Designing a minibinder against the N-terminal helix face of a bacterial cytidine deaminase

What stands out on this face of the target, a bacterial cytidine deaminase, is a glycine in the middle of a helix. With no side chain of its own, it leaves a bare spot between a threonine, an isoleucine and a glutamate, and a binder has to decide what to lay over it. Around it are more threonines, a leucine and a lysine, and beside the helix run the chain's first few residues and a short strand. Every structure and every binding effect described here is computed; nothing has been measured.

Target sequence: MKFKIETLTTLAIGAREKAYAPYSHHPVGAAIVSDSGNVYTGCNVENAAYPLGTCAERNAVAGMIGSDGLQRITTVIIAGPGKHACPPCGGCRQVLREFATDDTQIICCDMNGDITLKTTLGELLPHSFGPDNLEKEIIGTTDGA

Starting binder, 63 residues: GEYYRFEIHKDGDNVWAILYRVDEDGNETKVDRFDSFFLARIPDYKNYSKEELSQLLMELVFQ

Here is the predicted structure of the unmutated complex.
């Protein structure tokens, strides 16, 4: 079975409602879909020591791994507070890359669930460094899931 | 194969749903929790029976 996009955007918006963003006033929610068909949500959690804040995408990934272990990400939904697209920051693109592929869908929506950006991780993070760059003996092919 | 089901929970005025994926061996994995923010997409969701709400959610959530 395949989730409707409105399901995923609503889950991301719901996660945004729980965000802790008292410093930026920029709450963000994320929903990620794994290759096992599971969905994980997260929201940004800011900190008075600004470098210690964590983005919604990172927190969703941490929840995925913490709940069910290693999985691959097939789709990422990001709900920002305004009508402009809220794509993942550069650090969160790299966090997603660890568990995802160039084909992983990245979808941004506004507070009404309207799509503001639809792209792929490969377009957002071209020529990325990932686990395959450290696995020199397995260059070329990967086993199917 | 695999199928999905909702488990509806009611505690006072609070209603929420848990989506499970059930594999061929009958093992259930929690897919996600659907709280009142999501359920509000179904008008008057608190007034449905658990069975009715579960069916409405299956139709709302999946293609």
């Amino acid at each position: 079975m395949k989730f409707k996009i409105e399901t995923l955007t609503t889950l991301a918006i719901g996660a945004r409602e729980k965000a802790y963003a008292p410093y930026s006033h920029h709450p963000v929610g994320a929903a990620i879909v794994s290759d096992s068909g599971n969905v994980y949500t997260g929201c940004n959690v800011e900190n008075a020591a600004y470098p210690l804040g964590t983005c919604a995408e990172r927190n969703a990934v941490a929840g995925m791994i913490g709940s069910d272990g290693l999985q691959r990400i097939t789709t990422v939904i990001i709900a920002g507070p305004g009508k402009h697209a809220c794509p993942p920051c550069g650090g969160c693109r790299q966090v997603l890359r660890e568990f995802a592929t160039d084909d992983t869908q990245i979808i941004c929506c506004d507070m009404n669930g309207d799509i503001t950006l639809k792209t792929t991780l490969g377009e957002l993070l071209p020529h990325s460094f990932g686990p395959d760059n450290l696995e020199k003996e397995i260059i070329g092919t990967t086993d199917g899931a | 194969g695999e199928y999905y089901r909702f488990e509806i929970h009611k505690d006072g005025d609070n209603v929420w749903a848990i989506l499970y994926r059930v594999d061929e061996d009958g093992n259930e994995t929690k897919v996600d929790r659907f709280d009142s923010f999501f359920l509000a997409r179904i008008p008057d969701y608190k007034n449905y029976s658990k069975e009715e709400l579960s069916q409405l959610l299956m139709e709302l959530v999946f293609q």

The glycine is the target's Gly14. In the starting model, the binder's Phe37 and Phe38, on its first helix, cover the target helix from Thr7 to Glu17, with Phe34 beside them against Thr7 and Leu11. The binder's C-terminal end runs along target residues Lys2 to Lys4, and its Arg21 reaches Ser36 and Asn38. Each mutant below is compared with the incumbent, meaning the best design so far.

Take Tyr4Pro first, on the binder's first strand. In this binder, the substitution is predicted to boost binding by a large margin, so it becomes the incumbent. Tyr4 sits against the target's Met1, and Pro4 still does. Arg21 now also touches Met1, while Val31 loses its packing against Val39 and Arg41 loses a hydrogen bond to Thr10. That is a mixed balance, and the contacts don't explain so large a gain.

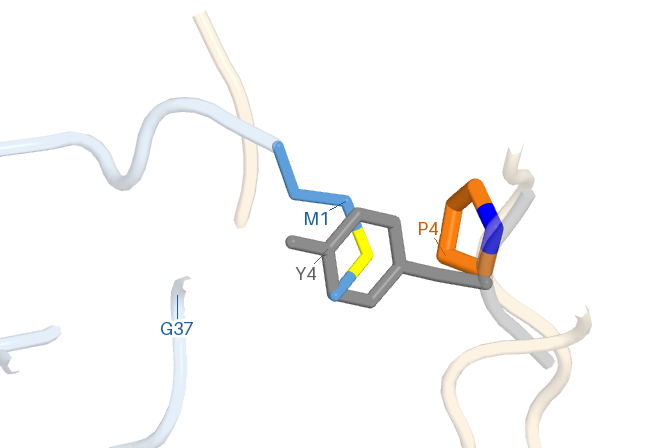
Close-up of Tyr4Pro, with the old side chain in gray, the new one in orange and target residues Met1 and Gly37 in blue. The close-ups each come from a single predicted structure, whose polar contacts are dashed; a bond that most other predictions lack is treated as absent in the text.

Phe38Asn and Leu60Trp come together in one mutant. Here's what the pair is predicted to do to this binder: it lowers affinity severely, and the incumbent stays. Phe38 lies against the target's Thr7, Thr10 and Leu11, whereas Leu60 is only marginally in contact with Lys4 and Thr7. The model finds no reliable placement for either new side chain. Swapping an aromatic ring for a small polar group probably hurts here, but the two substitutions can't be separated.

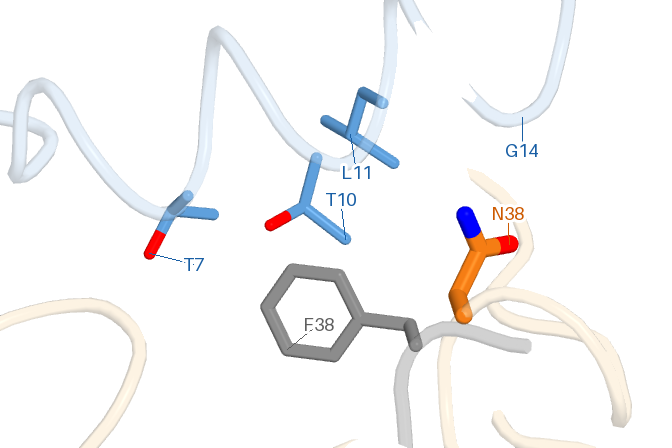
Close-up of Phe38Asn near target residues Thr7, Thr10, Leu11 and Gly14.

Arg41Glu is on the binder's first helix. This mutant is modelled as a compromised binder, plainly worse than the incumbent, which is kept. The Arg41 side chain hydrogen-bonds to the backbone of the target's Glu6 and lies against Glu6 and Thr10. Glu41 keeps only a marginal contact with Thr10. A likely reason is charge: a negative side chain is a poor neighbor for Glu6.

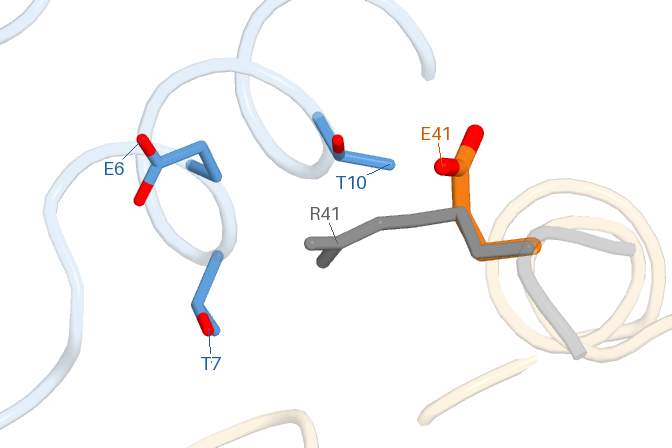
Close-up of Arg41Glu near target residues Glu6, Thr7 and Thr10.

The next mutant pairs Phe37Leu with Gln63Met. Its affinity for the target is estimated to be far lower than the incumbent's, so it is dropped. Phe37 covers Thr10, Ile13, Gly14 and Glu17 of the target. Gln63, the binder's last residue, pairs backbone to backbone with Lys2, lies against Lys2 and Lys4, and uses its side chain to hydrogen-bond the backbone of Phe3. Neither replacement settles into a dependable position in the model. Leucine lacks the ring and methionine lacks the amide, but this mutant can't say which loss matters more.

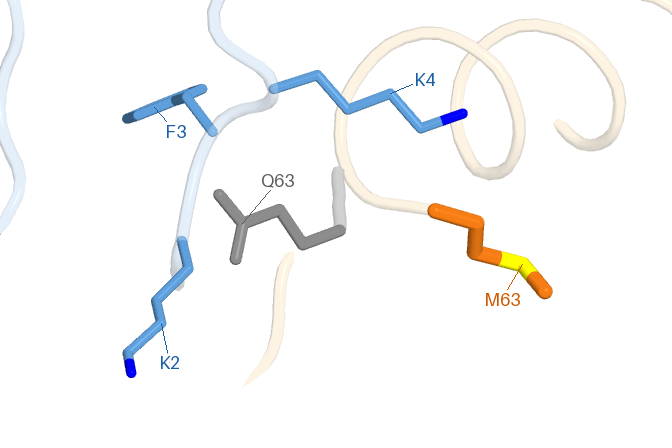
Close-up of Gln63Met, the variant laid onto the earlier design's pose, near target residues Lys2, Phe3 and Lys4.

Asp32Val and Asp35Glu are made together, on the third strand and in the loop after it. The pair is predicted to render the binder much more potent at binding the target, and it becomes the incumbent. Asp32 rests against the target's Val39; Val32 does too, and adds Leu11. Asp35 is only just within reach of Lys18, while the longer Glu35 forms a salt bridge with it. Both changes look chemically sensible, a greasy side chain facing greasy residues and a negative one meeting a positive one, but their shares of the gain aren't known.

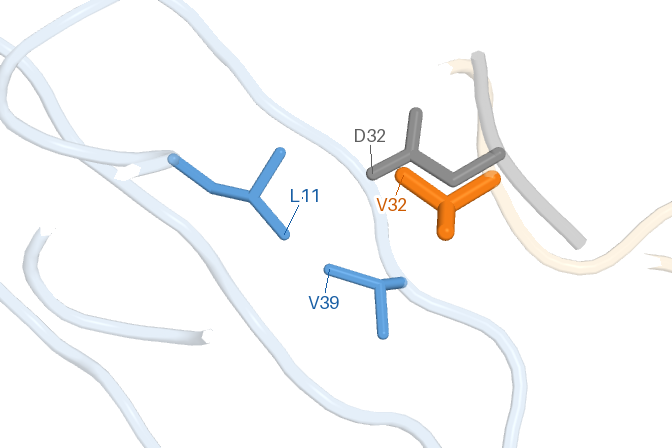
Close-up of Asp32Val near target residues Leu11 and Val39.

Glu35Gln keeps the shape of the side chain and removes its charge. With this substitution, the hold of the binder on the target is predicted to loosen, clearly though not drastically, and the incumbent stands. The salt bridge to Lys18 is gone, leaving a marginal contact, and Phe37 loses its packing against Glu17. Since glutamine is nearly the same size, the missing charge is the probable cause.

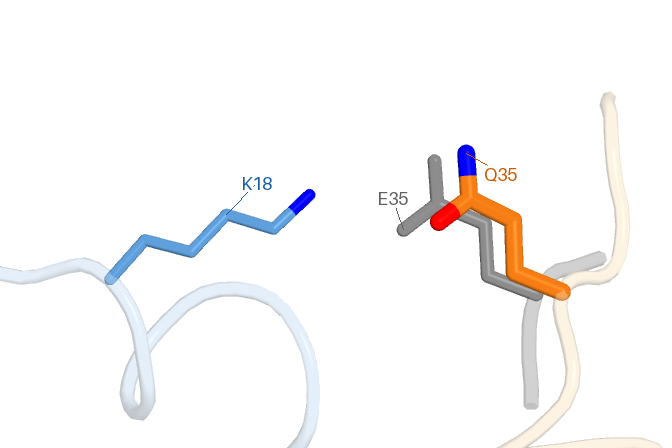
Close-up of Glu35Gln near target residue Lys18.

Thr29Val and Phe37Tyr are tried together. In this binder, the pair is predicted to leave binding about the same, so the incumbent is retained. Position 29 stays at the edge of contact with the target's Asn38. Tyr37 keeps Thr10 and Gly14 but gives up Ile13 and Glu17. Arg21 gains packing against Ser36, and the salt bridge from Glu35 to Lys18 disappears from the model. Tyrosine is still an aromatic ring, which may be why the change is tolerated, though the contacts alone would suggest some cost.

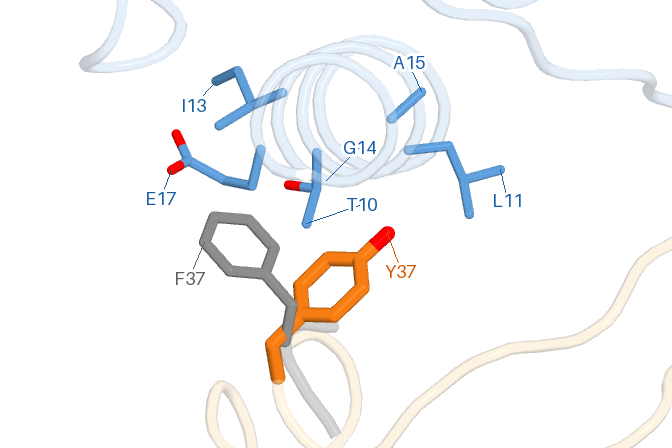
Close-up of Phe37Tyr near target residues Thr10, Leu11, Ile13, Gly14, Ala15 and Glu17.

Gln63Phe puts a large ring at the binder's C-terminus. Here's what it is expected to do to this binder: it lowers affinity, by a plain margin, and the incumbent stays. Phe63 keeps the backbone pairing with the target's Lys2 and the packing against Lys2 and Lys4, and even adds packing against Phe3. What it loses is the side-chain hydrogen bond to the backbone of Phe3. Phenylalanine can't make that bond, and the extra packing apparently doesn't make up for it.

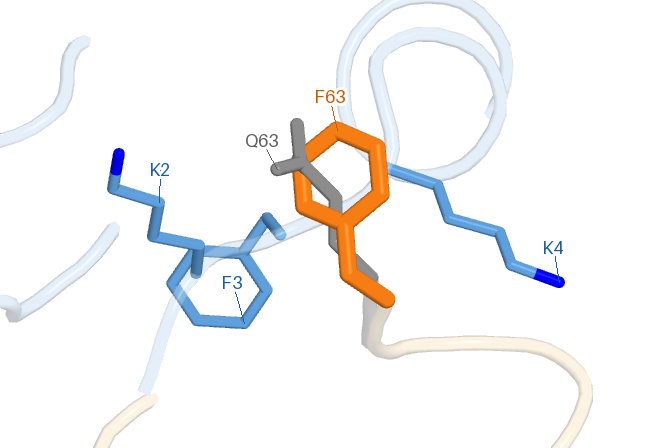
Close-up of Gln63Phe near target residues Lys2, Phe3 and Lys4.

Glu59Ser, on the second helix, shortens a charged side chain. The mutant is modelled as a binder roughly equivalent to the incumbent, which isn't replaced. Glu59 meets the target only through its own backbone, hydrogen-bonded to Lys4, and Ser59 keeps that bond. The side chain seems to have little to do with the target.

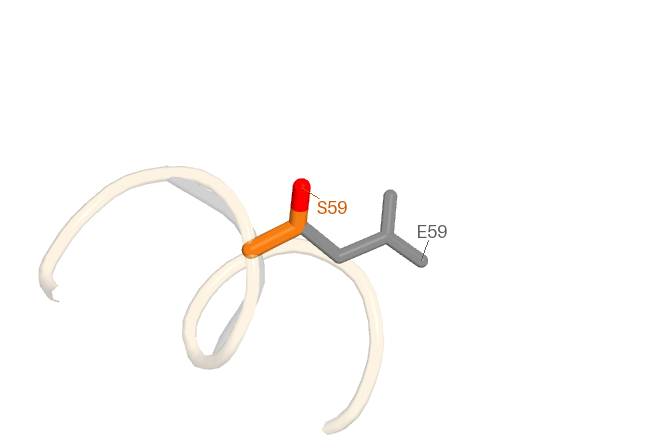
Close-up of Glu59Ser, where no target residue is close enough to be drawn.

Arg21Ile is on the second strand. The mutant's affinity for the target is estimated to be lower than the incumbent's, a plain loss, so it goes no further. The Arg21 side chain hydrogen-bonds to the backbone of Ser36 and to Asn38, and lies along Met1. Ile21 has no lasting contact with the target. Isoleucine can't hydrogen-bond through its side chain, which probably accounts for the loss.

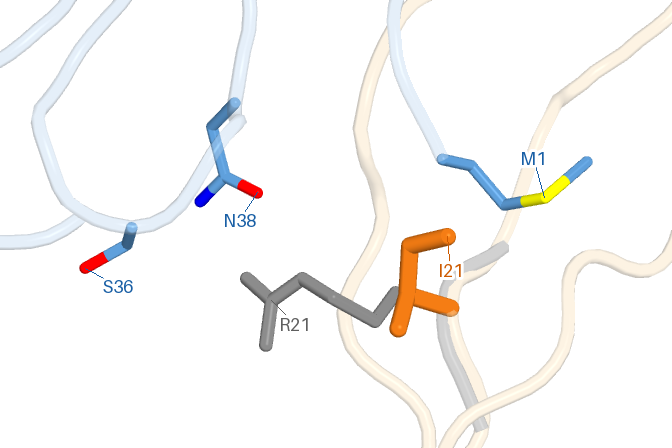
Close-up of Arg21Ile near target residues Met1, Ser36 and Asn38.

Phe37Gln and Phe38Gln change both neighboring rings at once. The pair is predicted to render the binder far less potent at binding the target, and the incumbent remains. Gln37 loses all of its lasting contacts: Thr10, Ile13, Gly14 and Glu17. Gln38 holds on to Thr10 and Leu11 but loses Thr7. Polar, flexible side chains look like a poor replacement for two aromatic rings here, though the mutant doesn't show how the damage divides.

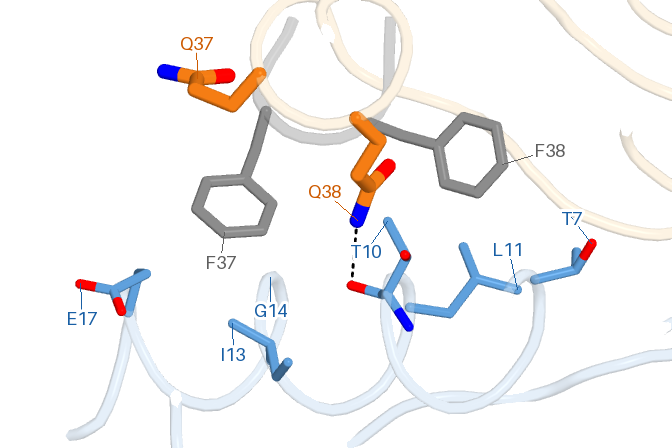
Close-up of Phe38Gln and Phe37Gln near target residues Thr7, Thr10, Leu11, Ile13, Gly14 and Glu17.

Pro4Val and Phe38His are combined in the following mutant. With both in place, the hold of the binder on the target is predicted to loosen badly, and the incumbent stays. Val4 still sits against Met1. His38 keeps Thr10 and Leu11 but not Thr7, while Arg21 loses Met1 and Phe37 loses Glu17. Histidine is a smaller, more polar ring than phenylalanine, which may contribute, but Pro4Val can't be cleared of blame.

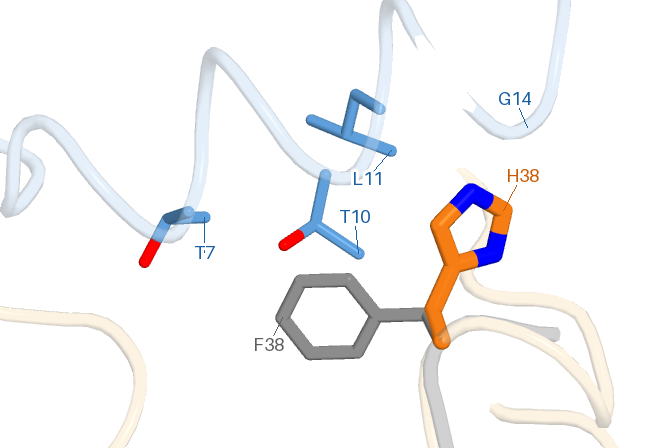
Close-up of Phe38His near target residues Thr7, Thr10, Leu11 and Gly14.

Phe37Leu now appears on its own. In this binder, the substitution is predicted to reduce binding, plainly but not drastically, so the incumbent is kept. Leu37 touches only Gly14, losing Thr10, Ile13 and Glu17, and neighboring Phe38 lets go of Leu11. Leucine is greasy too, so the likely shortfall is the size and flatness of the ring.

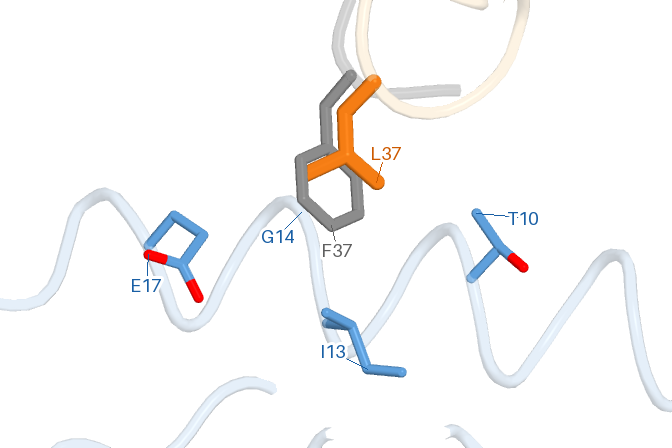
Close-up of Phe37Leu near target residues Thr10, Ile13, Gly14 and Glu17.

Phe34Ser sits at the end of the third strand. Here's what it is computed to do to this binder: it lowers affinity sharply, and the incumbent holds. Phe34 lies against the target's Thr7 and Leu11. Ser34 hydrogen-bonds to Thr41 instead. Elsewhere, Val31 trades Asn38 for Phe3, and Phe37 loses Ile13 and Glu17. A small polar side chain can't fill the space of a ring, and one new hydrogen bond seems a poor exchange.

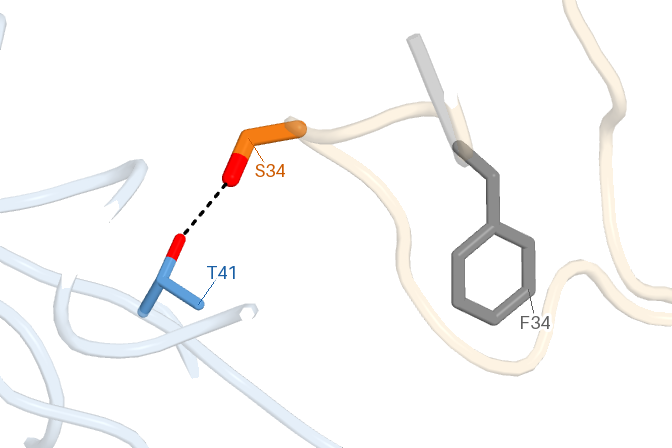
Close-up of Phe34Ser, the old binder laid onto the new pose, near target residue Thr41.

Val61Thr and Phe62Leu change the binder's C-terminal stretch together. This mutant is predicted to behave as a binder about equal to the incumbent, which stays in place. Thr61 keeps its backbone hydrogen bonds with Lys4 and Thr7, and swaps packing against Phe3 for packing against Thr7. Leu62 still covers Met1 and Phe3. With the backbone bonds and most of the packing intact, little change is reasonable.

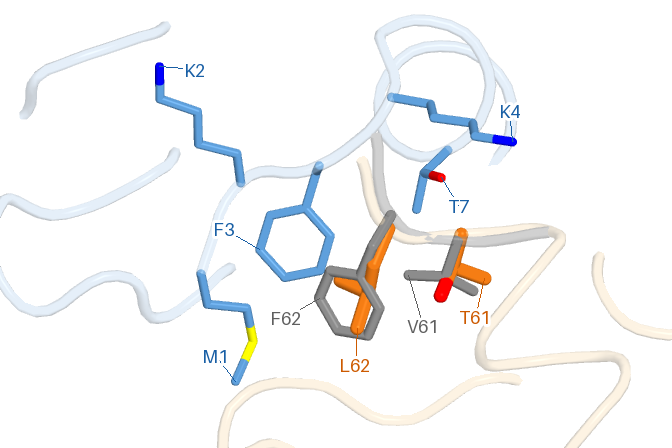
Close-up of Val61Thr and Phe62Leu near target residues Met1, Lys2, Phe3, Lys4 and Thr7.

Pro4Gly strips position 4 of its side chain. The mutant's affinity for the target is estimated to be close to the incumbent's, so nothing is carried forward. Pro4 rests against Met1, and Gly4 hardly reaches it. That contact therefore seems to be worth little, and the earlier gain from Tyr4Pro may owe more to losing tyrosine than to anything proline does.

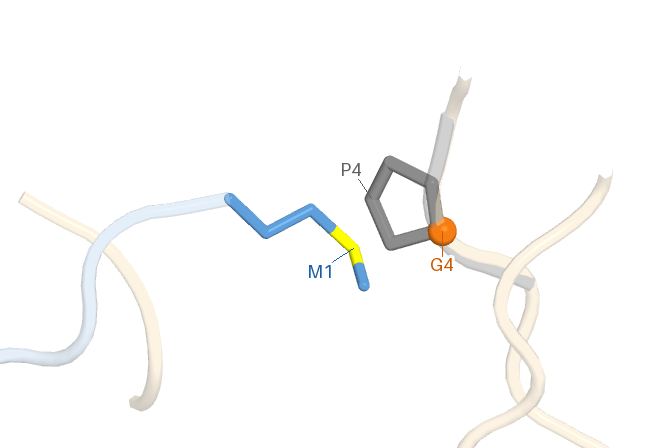
Close-up of Pro4Gly near target residue Met1.

The overall best is therefore the starting binder with Tyr4Pro, Asp32Val and Asp35Glu, predicted to bind far better than the start.

Final binder: GEYPRFEIHKDGDNVWAILYRVDEDGNETKVVRFESFFLARIPDYKNYSKEELSQLLMELVFQ

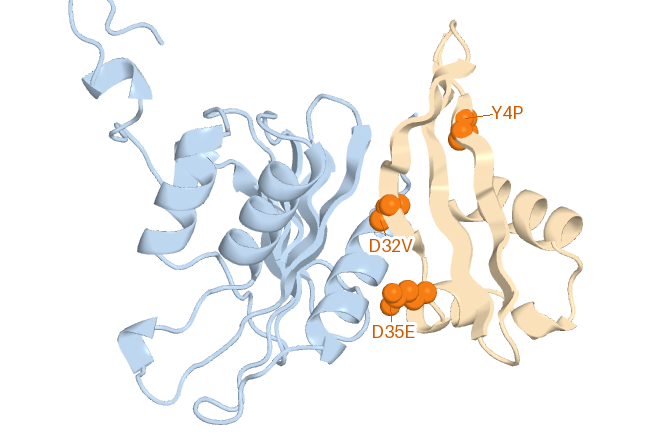
The whole final complex, target in pale blue and binder in pale orange, with the side chains that differ from the start shown as orange spheres.

So what does this target want from a binder? The predictions favor aromatic rings over the helix around Gly14. At position 37, leucine alone costs binding while tyrosine, tested alongside Thr29Val, does not. Position 34 also wants its phenylalanine rather than serine. Position 38 probably does too, but asparagine, glutamine and histidine were each tried there only with a second substitution.

Around those rings, charge and hydrogen bonding matter. A negative side chain at 35 suits the target's Lys18, with glutamate favored over glutamine, although the Phe37Tyr mutant loses that salt bridge at no clear predicted cost. Arginine is favored at 21, near Ser36 and Asn38, and at 41, where glutamate would face Glu6. Glutamine at 63 is worth keeping for its bond to the backbone of Phe3. Valine at 32 fits Leu11 and Val39, but its benefit was never separated from that of Glu35.

Other places are more forgiving. Position 59 works through its backbone, so serine serves as well as glutamate. Positions 61 and 62 accept threonine and leucine together, and position 4 does as well with glycine as with proline, while tyrosine there is best avoided. Above all, the predictions advise against putting small or polar side chains where the rings meet the helix.